# Fitting a minibinder to the loops and strands of a Rieske domain

The binder covers a mixed patch of a Rieske domain-containing protein from Gammaproteobacteria. A helical segment offers leucine and methionine, nearby strands present tyrosines and backbone groups available for hydrogen bonding, and loops fill out the surface.

The target sequence is: MFYPLERLMNLYDGYQRGFTVNGHSLLLVQDNGRCYLLRNTCPHQQAPLTHATMNNGYLRCPAHGMEFNLMTGKSQGGCSQELQFIAIAYEGNQLGVEI

The 87-residue minibinder starts as: QAARRIYPIISLPPGDIKVFAIVDENGVDIVIAQDLEKPRRLSPEEIERLRRALEEMEERILELNPNISPEEIRRKQEEALRRFLAQ

Structure prediction before any mutation:
């Protein structure tokens, strides 16, 4: 089942928004022309990423300041767990998810 | 574990047309989106800008999945453009 999140035309660099879909907490972000959909949970200690700082390809967790590379999901150090990416679906002019 | 990532958004002036690539481990889809109820006719200059935007995406698509052949990317670009202009 397709759950729409955002219209393609509304995306821009710096976009960062959380969604709750079918019980899953998700985060949609765009940086440097790239959109990423991920679980809205910091891999380190499971803090929400809703208010994470996004800068130059990294997402910084607000709880402990751990940074994760948006392209790879990997931390800069101190955490072996990675960002959990979710497959983006699209239908017409909307991005969404089947989850 | 196929995670799709959207790549890159290029807007044509006046900003009502955007080009997207959806890239995963299996390949790429290219989408041209328009924020109008009815498609508008594009001038030859606008079509050329759209074609250039599509070409600029190739390098970015390969950054996400270098295993996609350039020929497949170009085929998807032409298909997306053909569908967009035919509407």
């Amino acid at each position: 089942m397709f759950y729409p999140l955002e219209r393609l035309m509304n995306l821009y660099d710096g976009y960062q928004r959380g969604f709750t879909v079918n019980g899953h907490s998700l985060l949609l972000v765009q940086d440097n022309g790239r959109c990423y959909l991920l679980r809205n949970t910091c891999p380190h200690q499971q803090a929400p990423l809703t208010h994470a700082t996004m800068n130059n390809g990294y997402l910084r967790c607000p709880a402990h300041g751990m940074e994760f590379n948006l392209m790879t999901g990997k931390s800069q150090g101190g955490c072996s767990q990675e960002l959990q990416f979710i497959a983006i679906a699209y239908e017409g002019n909307q991005l969404g998810v089947e989850i | 574990q196929a995670a799709r990532r959207i790549y890159p958004i290029i807007s044509l002036p006046p900003g009502d047309i955007k080009v997207f690539a959806i890239v995963d481990e299996n390949g790429v889809d290219i989408v041209i989106a328009q924020d109008l109820e009815k498609p508008r006719r594009l001038s030859p200059e606008e079509i050329e800008r759209l074609r250039r935007a599509l070409e600029e995406m190739e390098e970015r698509i390969l950054e996400l999945n270098p295993n996609i052949s350039p020929e497949e990317i170009r085929r998807k670009q032409e298909e997306a453009l053909r569908r967009f202009l035919a509407q």

Every structure and outcome here is a prediction, with no binding measurements behind it. Each design is made from, and compared with, the best one so far, called the working design.

## The N-terminal loop and the strands

The first design combines Y7→D and R60→M. The binder's loop residue Y7 rests against target R34, while its helix residue R60 hydrogen bonds to the backbone of target N32 and sits near the like charge of R34. Introduced into the working design, the pair produces a loss in predicted binding, and no reliable bound arrangement emerges. Losing the ring or the hydrogen bond may outweigh any relief of charge repulsion, but the two effects cannot be separated.

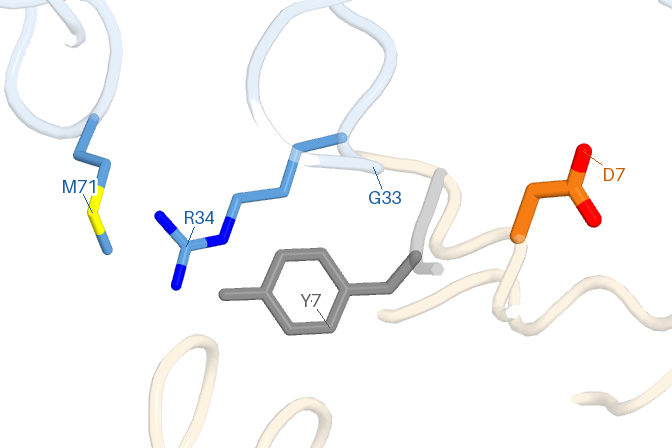
Y7→D is overlaid on the earlier design's pose, with the old side chain gray, the new one orange, and target G33, R34 and M71 blue. Here and below, any dashes link polar atoms that lie close in one sampled model; only those that persist from model to model count as bonds in the text.

Next come I9→L and I22→L in the binder's strands. I9 touches target L11 and shares a backbone hydrogen bond with target G33, while I22 meets target Y90. The pair may leave the binder about equally potent in prediction, and is not kept. L22 still reaches Y90, but L9 has no consistent partner, suggesting some tolerance at position 9.

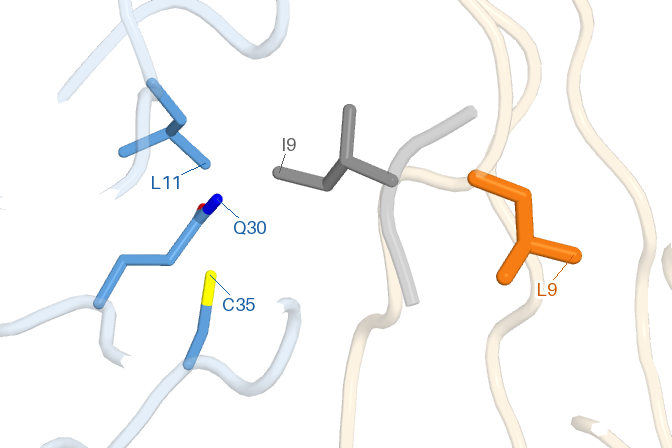
I9→L is shown with target L11, Q30 and C35.

K18→E reverses a charge on the binder's second strand, where lysine lies against target M9 and hydrogen bonds to the backbone of M9 and L11. The predicted binding verdict: worsened. The variant's placement is uncertain, plausibly because glutamate cannot donate hydrogen bonds to backbone carbonyls as lysine does.

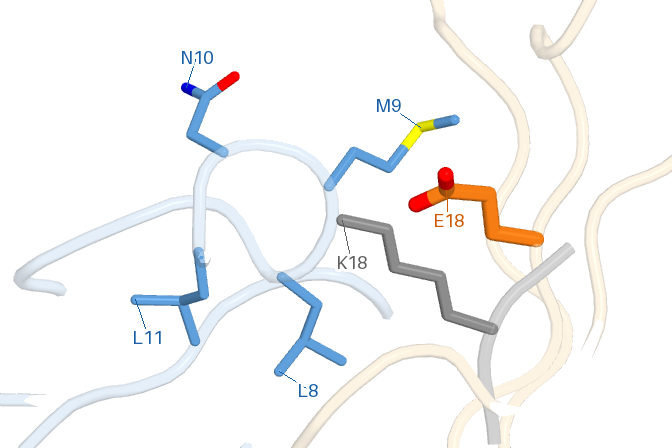
K18→E appears beside target L8, M9, N10 and L11.

I6→E and G15→V alter two binder loops. I6 nestles against target C35, I88 and L95 and makes a backbone hydrogen bond with C35, whereas G15 only grazes target M9. Given both substitutions, predicted binding drops, with no dependable model of the complex. A charge among nonpolar groups could be costly, as could valine in a loop shaped around glycine.

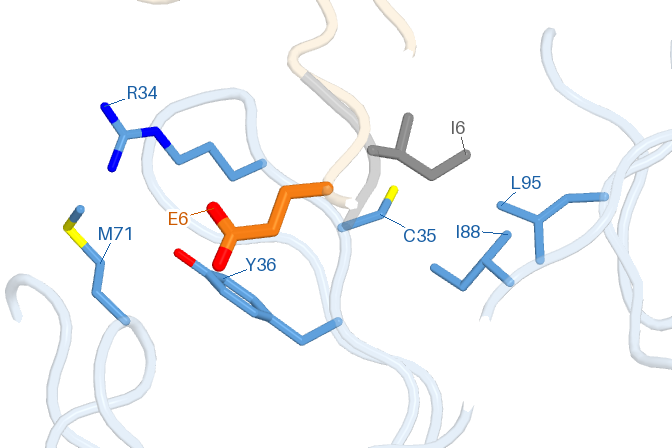
I6→E is shown with target residues including C35, I88 and L95.

A33→F enlarges a third-strand binder residue that sits against target L8. In the working design, it produces a loss in computed binding. The binder cannot be placed with confidence, perhaps because a phenyl ring overfills a space suited to a methyl group.

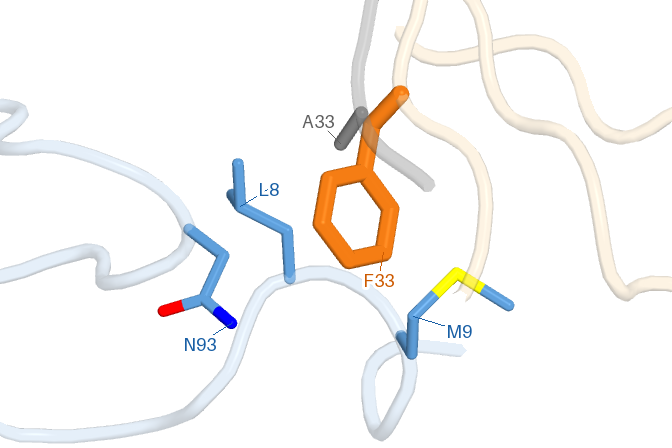
A33→F appears with target L8, M9 and N93.

I17→A trims a second-strand binder residue that merely brushes target M9. The binder is predicted to be about as potent as before, and I17 stays. Alanine makes no lasting contact, so this side chain probably contributes little to the interface.

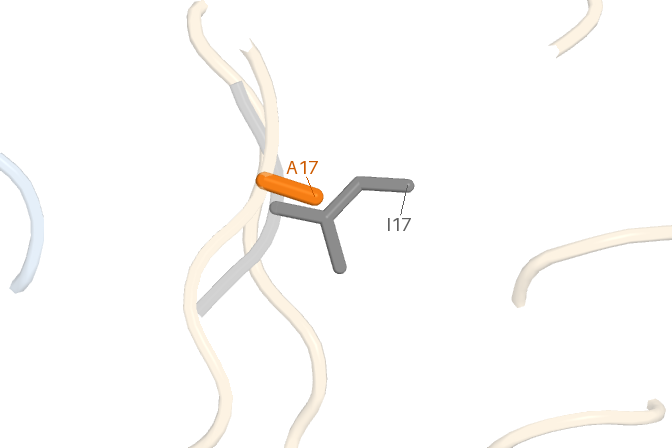
I17→A is shown with no target residue near enough to draw.

I6→M puts a flexible, nonpolar side chain where the binder's isoleucine meets target C35, I88 and L95. The modelled verdict is steady binding, so the working design is unchanged. Methionine only skims target R34 and C35, suggesting that isoleucine's snug fit is dispensable.

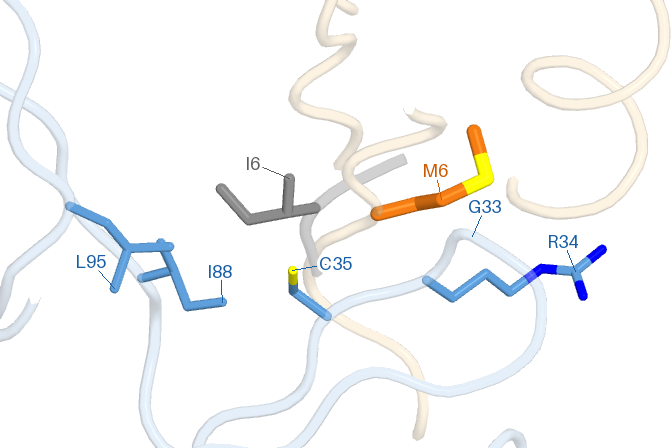
I6→M is shown among target G33, R34, C35, I88 and L95.

I9→P and L36→P add two prolines to the binder. I9 contacts target L11 and G33, while L36, in a loop, has no regular target partner. With both, predicted binding falls and the docking becomes uncertain. Proline lacks an amide hydrogen and restricts the backbone, so it may distort the first strand, although the loop substitution could also be responsible.

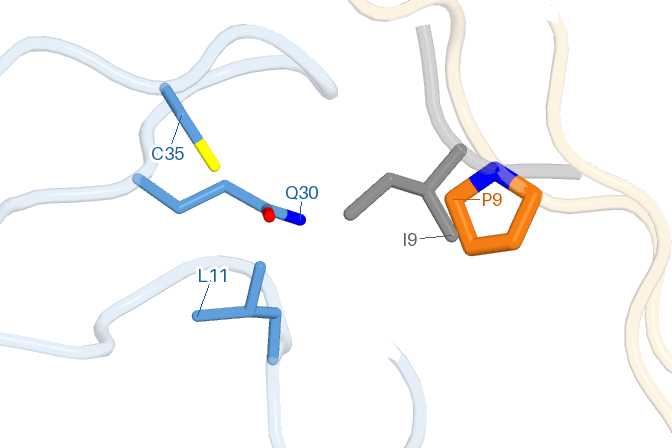
I9→P appears with target L11, Q30 and C35.

R4→Y replaces a binder loop arginine lying against target A87 and I88. It produces no net change in predicted binding and is set aside. Tyrosine retains the I88 contact, while nearby interactions disappear, including the hydrogen bond between binder I6 and target C35. This loop seems able to trade contacts at little cost.

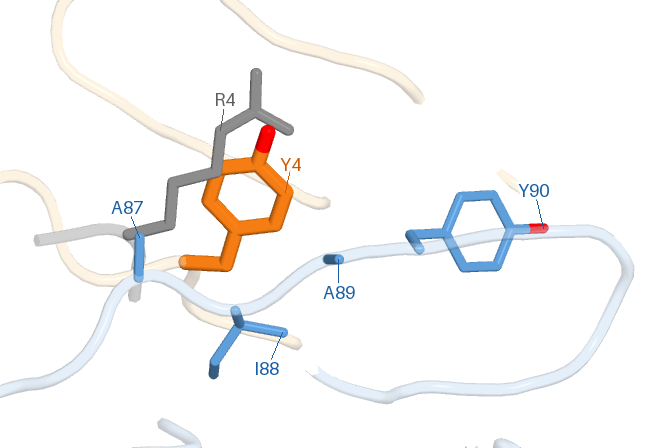
R4→Y is shown beside target A87, I88, A89 and Y90.

## Around the target's helix

P8→R and F20→Y change a binder loop proline touching target G33 and a second-strand phenylalanine touching target L8. Together they may render the binder less potent, according to the prediction, which offers no trustworthy bound structure. A loosened loop or a hydroxyl in nonpolar surroundings might explain this, but neither substitution is tested alone.

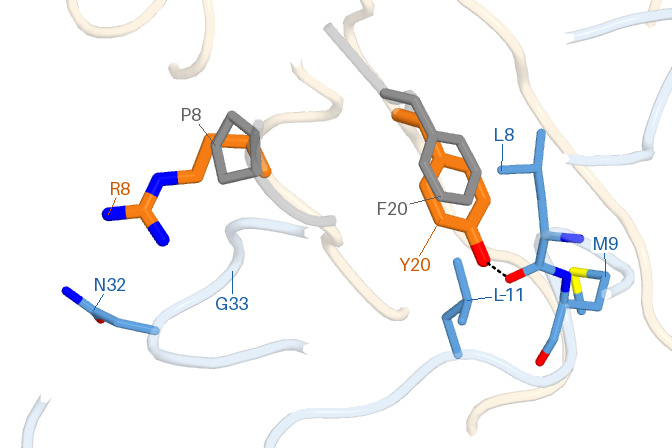
F20→Y and P8→R appear with target L8, M9, L11, N32 and G33.

D35→P removes a binder loop aspartate that forms a salt bridge with target R7 and leans on target M9. The computed verdict: binding worsens. No clear binding mode remains, which could reflect either the missing charge pair or proline's constraint on the loop.

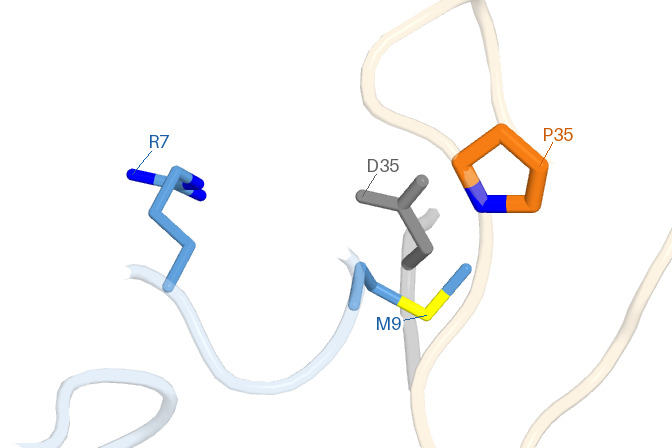
D35→P is shown with target R7 and M9.

K18→N puts a short, neutral amide in place of the binder lysine that reaches the backbone of target M9 and L11. Given this substitution, expected binding drops, and the complex is poorly defined. Asparagine can donate hydrogen bonds, but probably lacks the reach to make these ones.

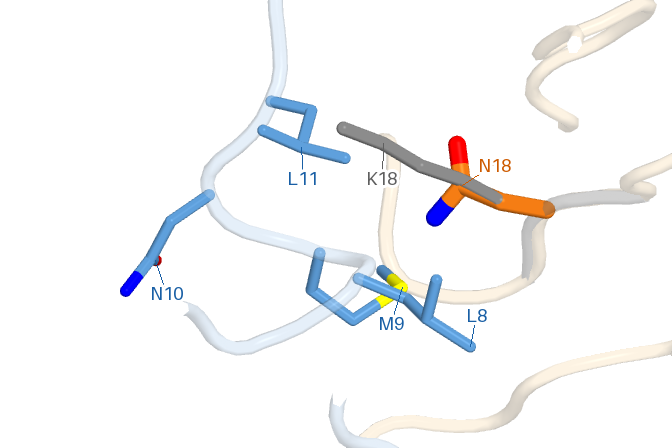
K18→N is overlaid on the earlier design's pose beside target L8, M9, N10 and L11.

F20→L and Q34→R alter the binder's second and third strands, where F20 rests on target L8 and Q34 lightly touches target N93. Introduced together, they produce a large gain in predicted binding, and this becomes the working design. L20 contacts both L8 and Y90 of the target, while binder R34 only brushes target M9 and N93. Elsewhere, binder R4 gains a hydrogen bond to the backbone of target T72. Leucine may fit between L8 and Y90 better than a rigid ring, though the credit belongs to the pair.

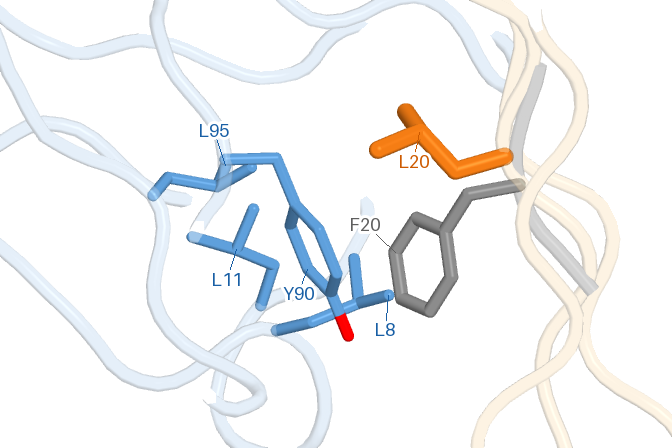
F20→L appears among target L8, L11, Y90 and L95.

## Along the target's strands and loops

I6→L changes the branching of a binder residue that now lies against target R34, Y36 and M71. The binder is predicted to become more potent, and L6 joins the working design. Leucine has no persistent target contact, and binder R4 loses its hold on target T72, so the contacts do not explain the gain.

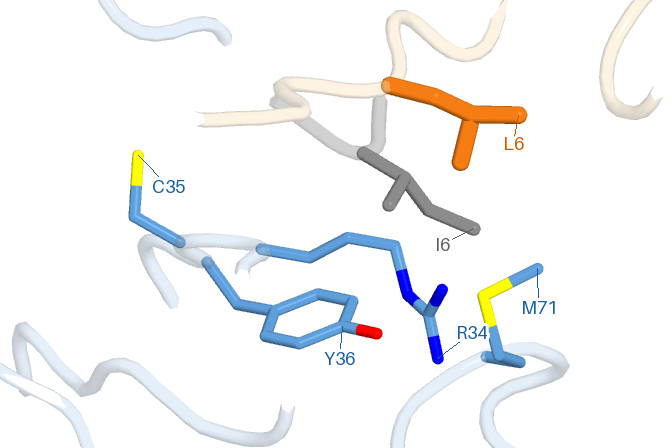
I6→L is shown with target R34, C35, Y36 and M71.

K18→Y replaces the binder lysine, now hydrogen bonded to the backbone of target L8 and L11 and lying against L8 and M9. The predicted binding verdict: greatly worsened. The variant has no convincing placement, and a bulky ring seems unable to reproduce what lysine's slender chain and charged tip do.

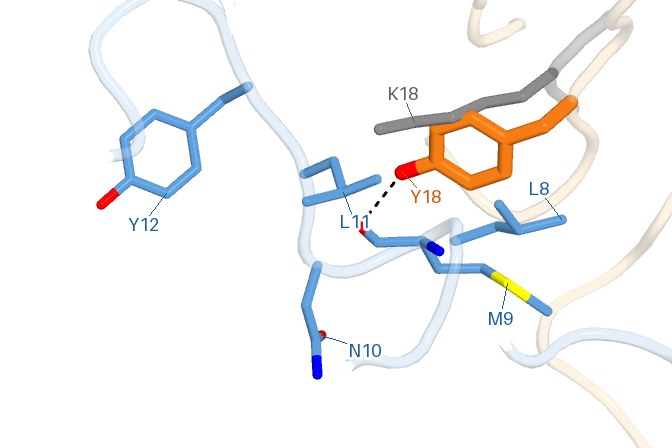
K18→Y appears beside target L8, M9, N10, L11 and Y12.

R60→H changes a binder helix residue that now only grazes target G33. With it, modelled binding drops sharply. Histidine makes no stable target contact, but losing so light a touch does not explain so large a fall.

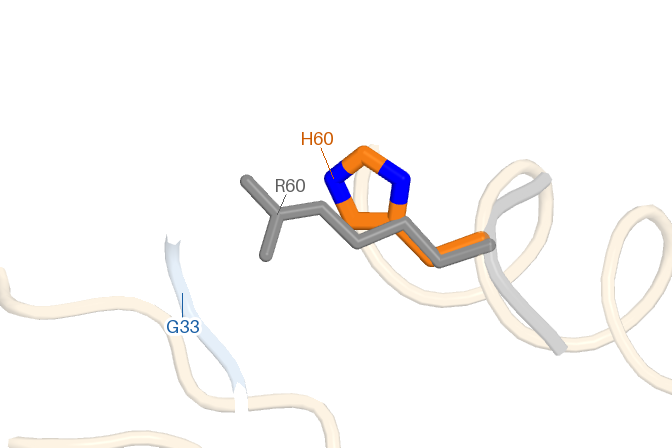
R60→H is shown with target G33.

## The whole interface

The best design carries I6→L, F20→L and Q34→R. It is predicted to bind far better than the start, with a confidently modelled interface.

Its sequence is: QAARRLYPIISLPPGDIKVLAIVDENGVDIVIARDLEKPRRLSPEEIERLRRALEEMEERILELNPNISPEEIRRKQEEALRRFLAQ

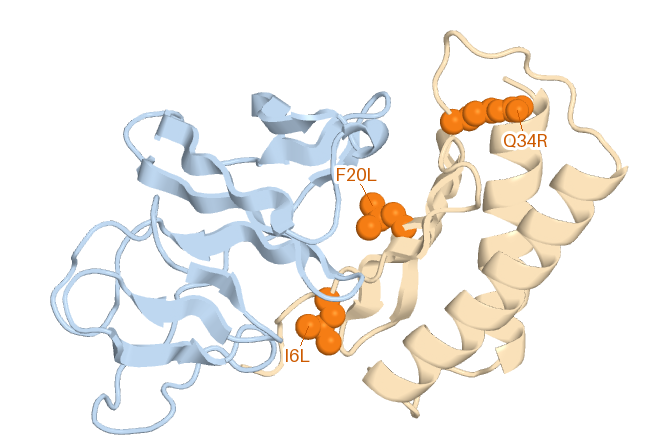
The whole complex shows the target in pale blue and the binder in pale orange, with side chains that differ from the start as orange spheres.

The predictions favor a long, flexible hydrogen bond donor at binder position 18, where lysine reaches the backbone of target L8 and L11. Glutamate, asparagine and tyrosine all fare worse there. They also favor modest nonpolar side chains nearby: L20, introduced alongside binder R34, spans target L8 and Y90, and binder V31 also meets Y90.

Backbone pairing supplies another part of the modelled grip. Binder Y7 bonds to target C35 and lies against target I88, binder I9 bonds to target G33, and binder R4 adds contacts with target M71 and F85. Leucine is favored at binder position 6 and arginine at 60, for reasons the contacts leave open.

The predictions argue against a bulky ring at binder position 33, proline at 35 and histidine at 60. Acidic residues at 6 or 7, proline at 9 and tyrosine at 20 warrant more tentative caution, since each loses ground only in the company of another substitution.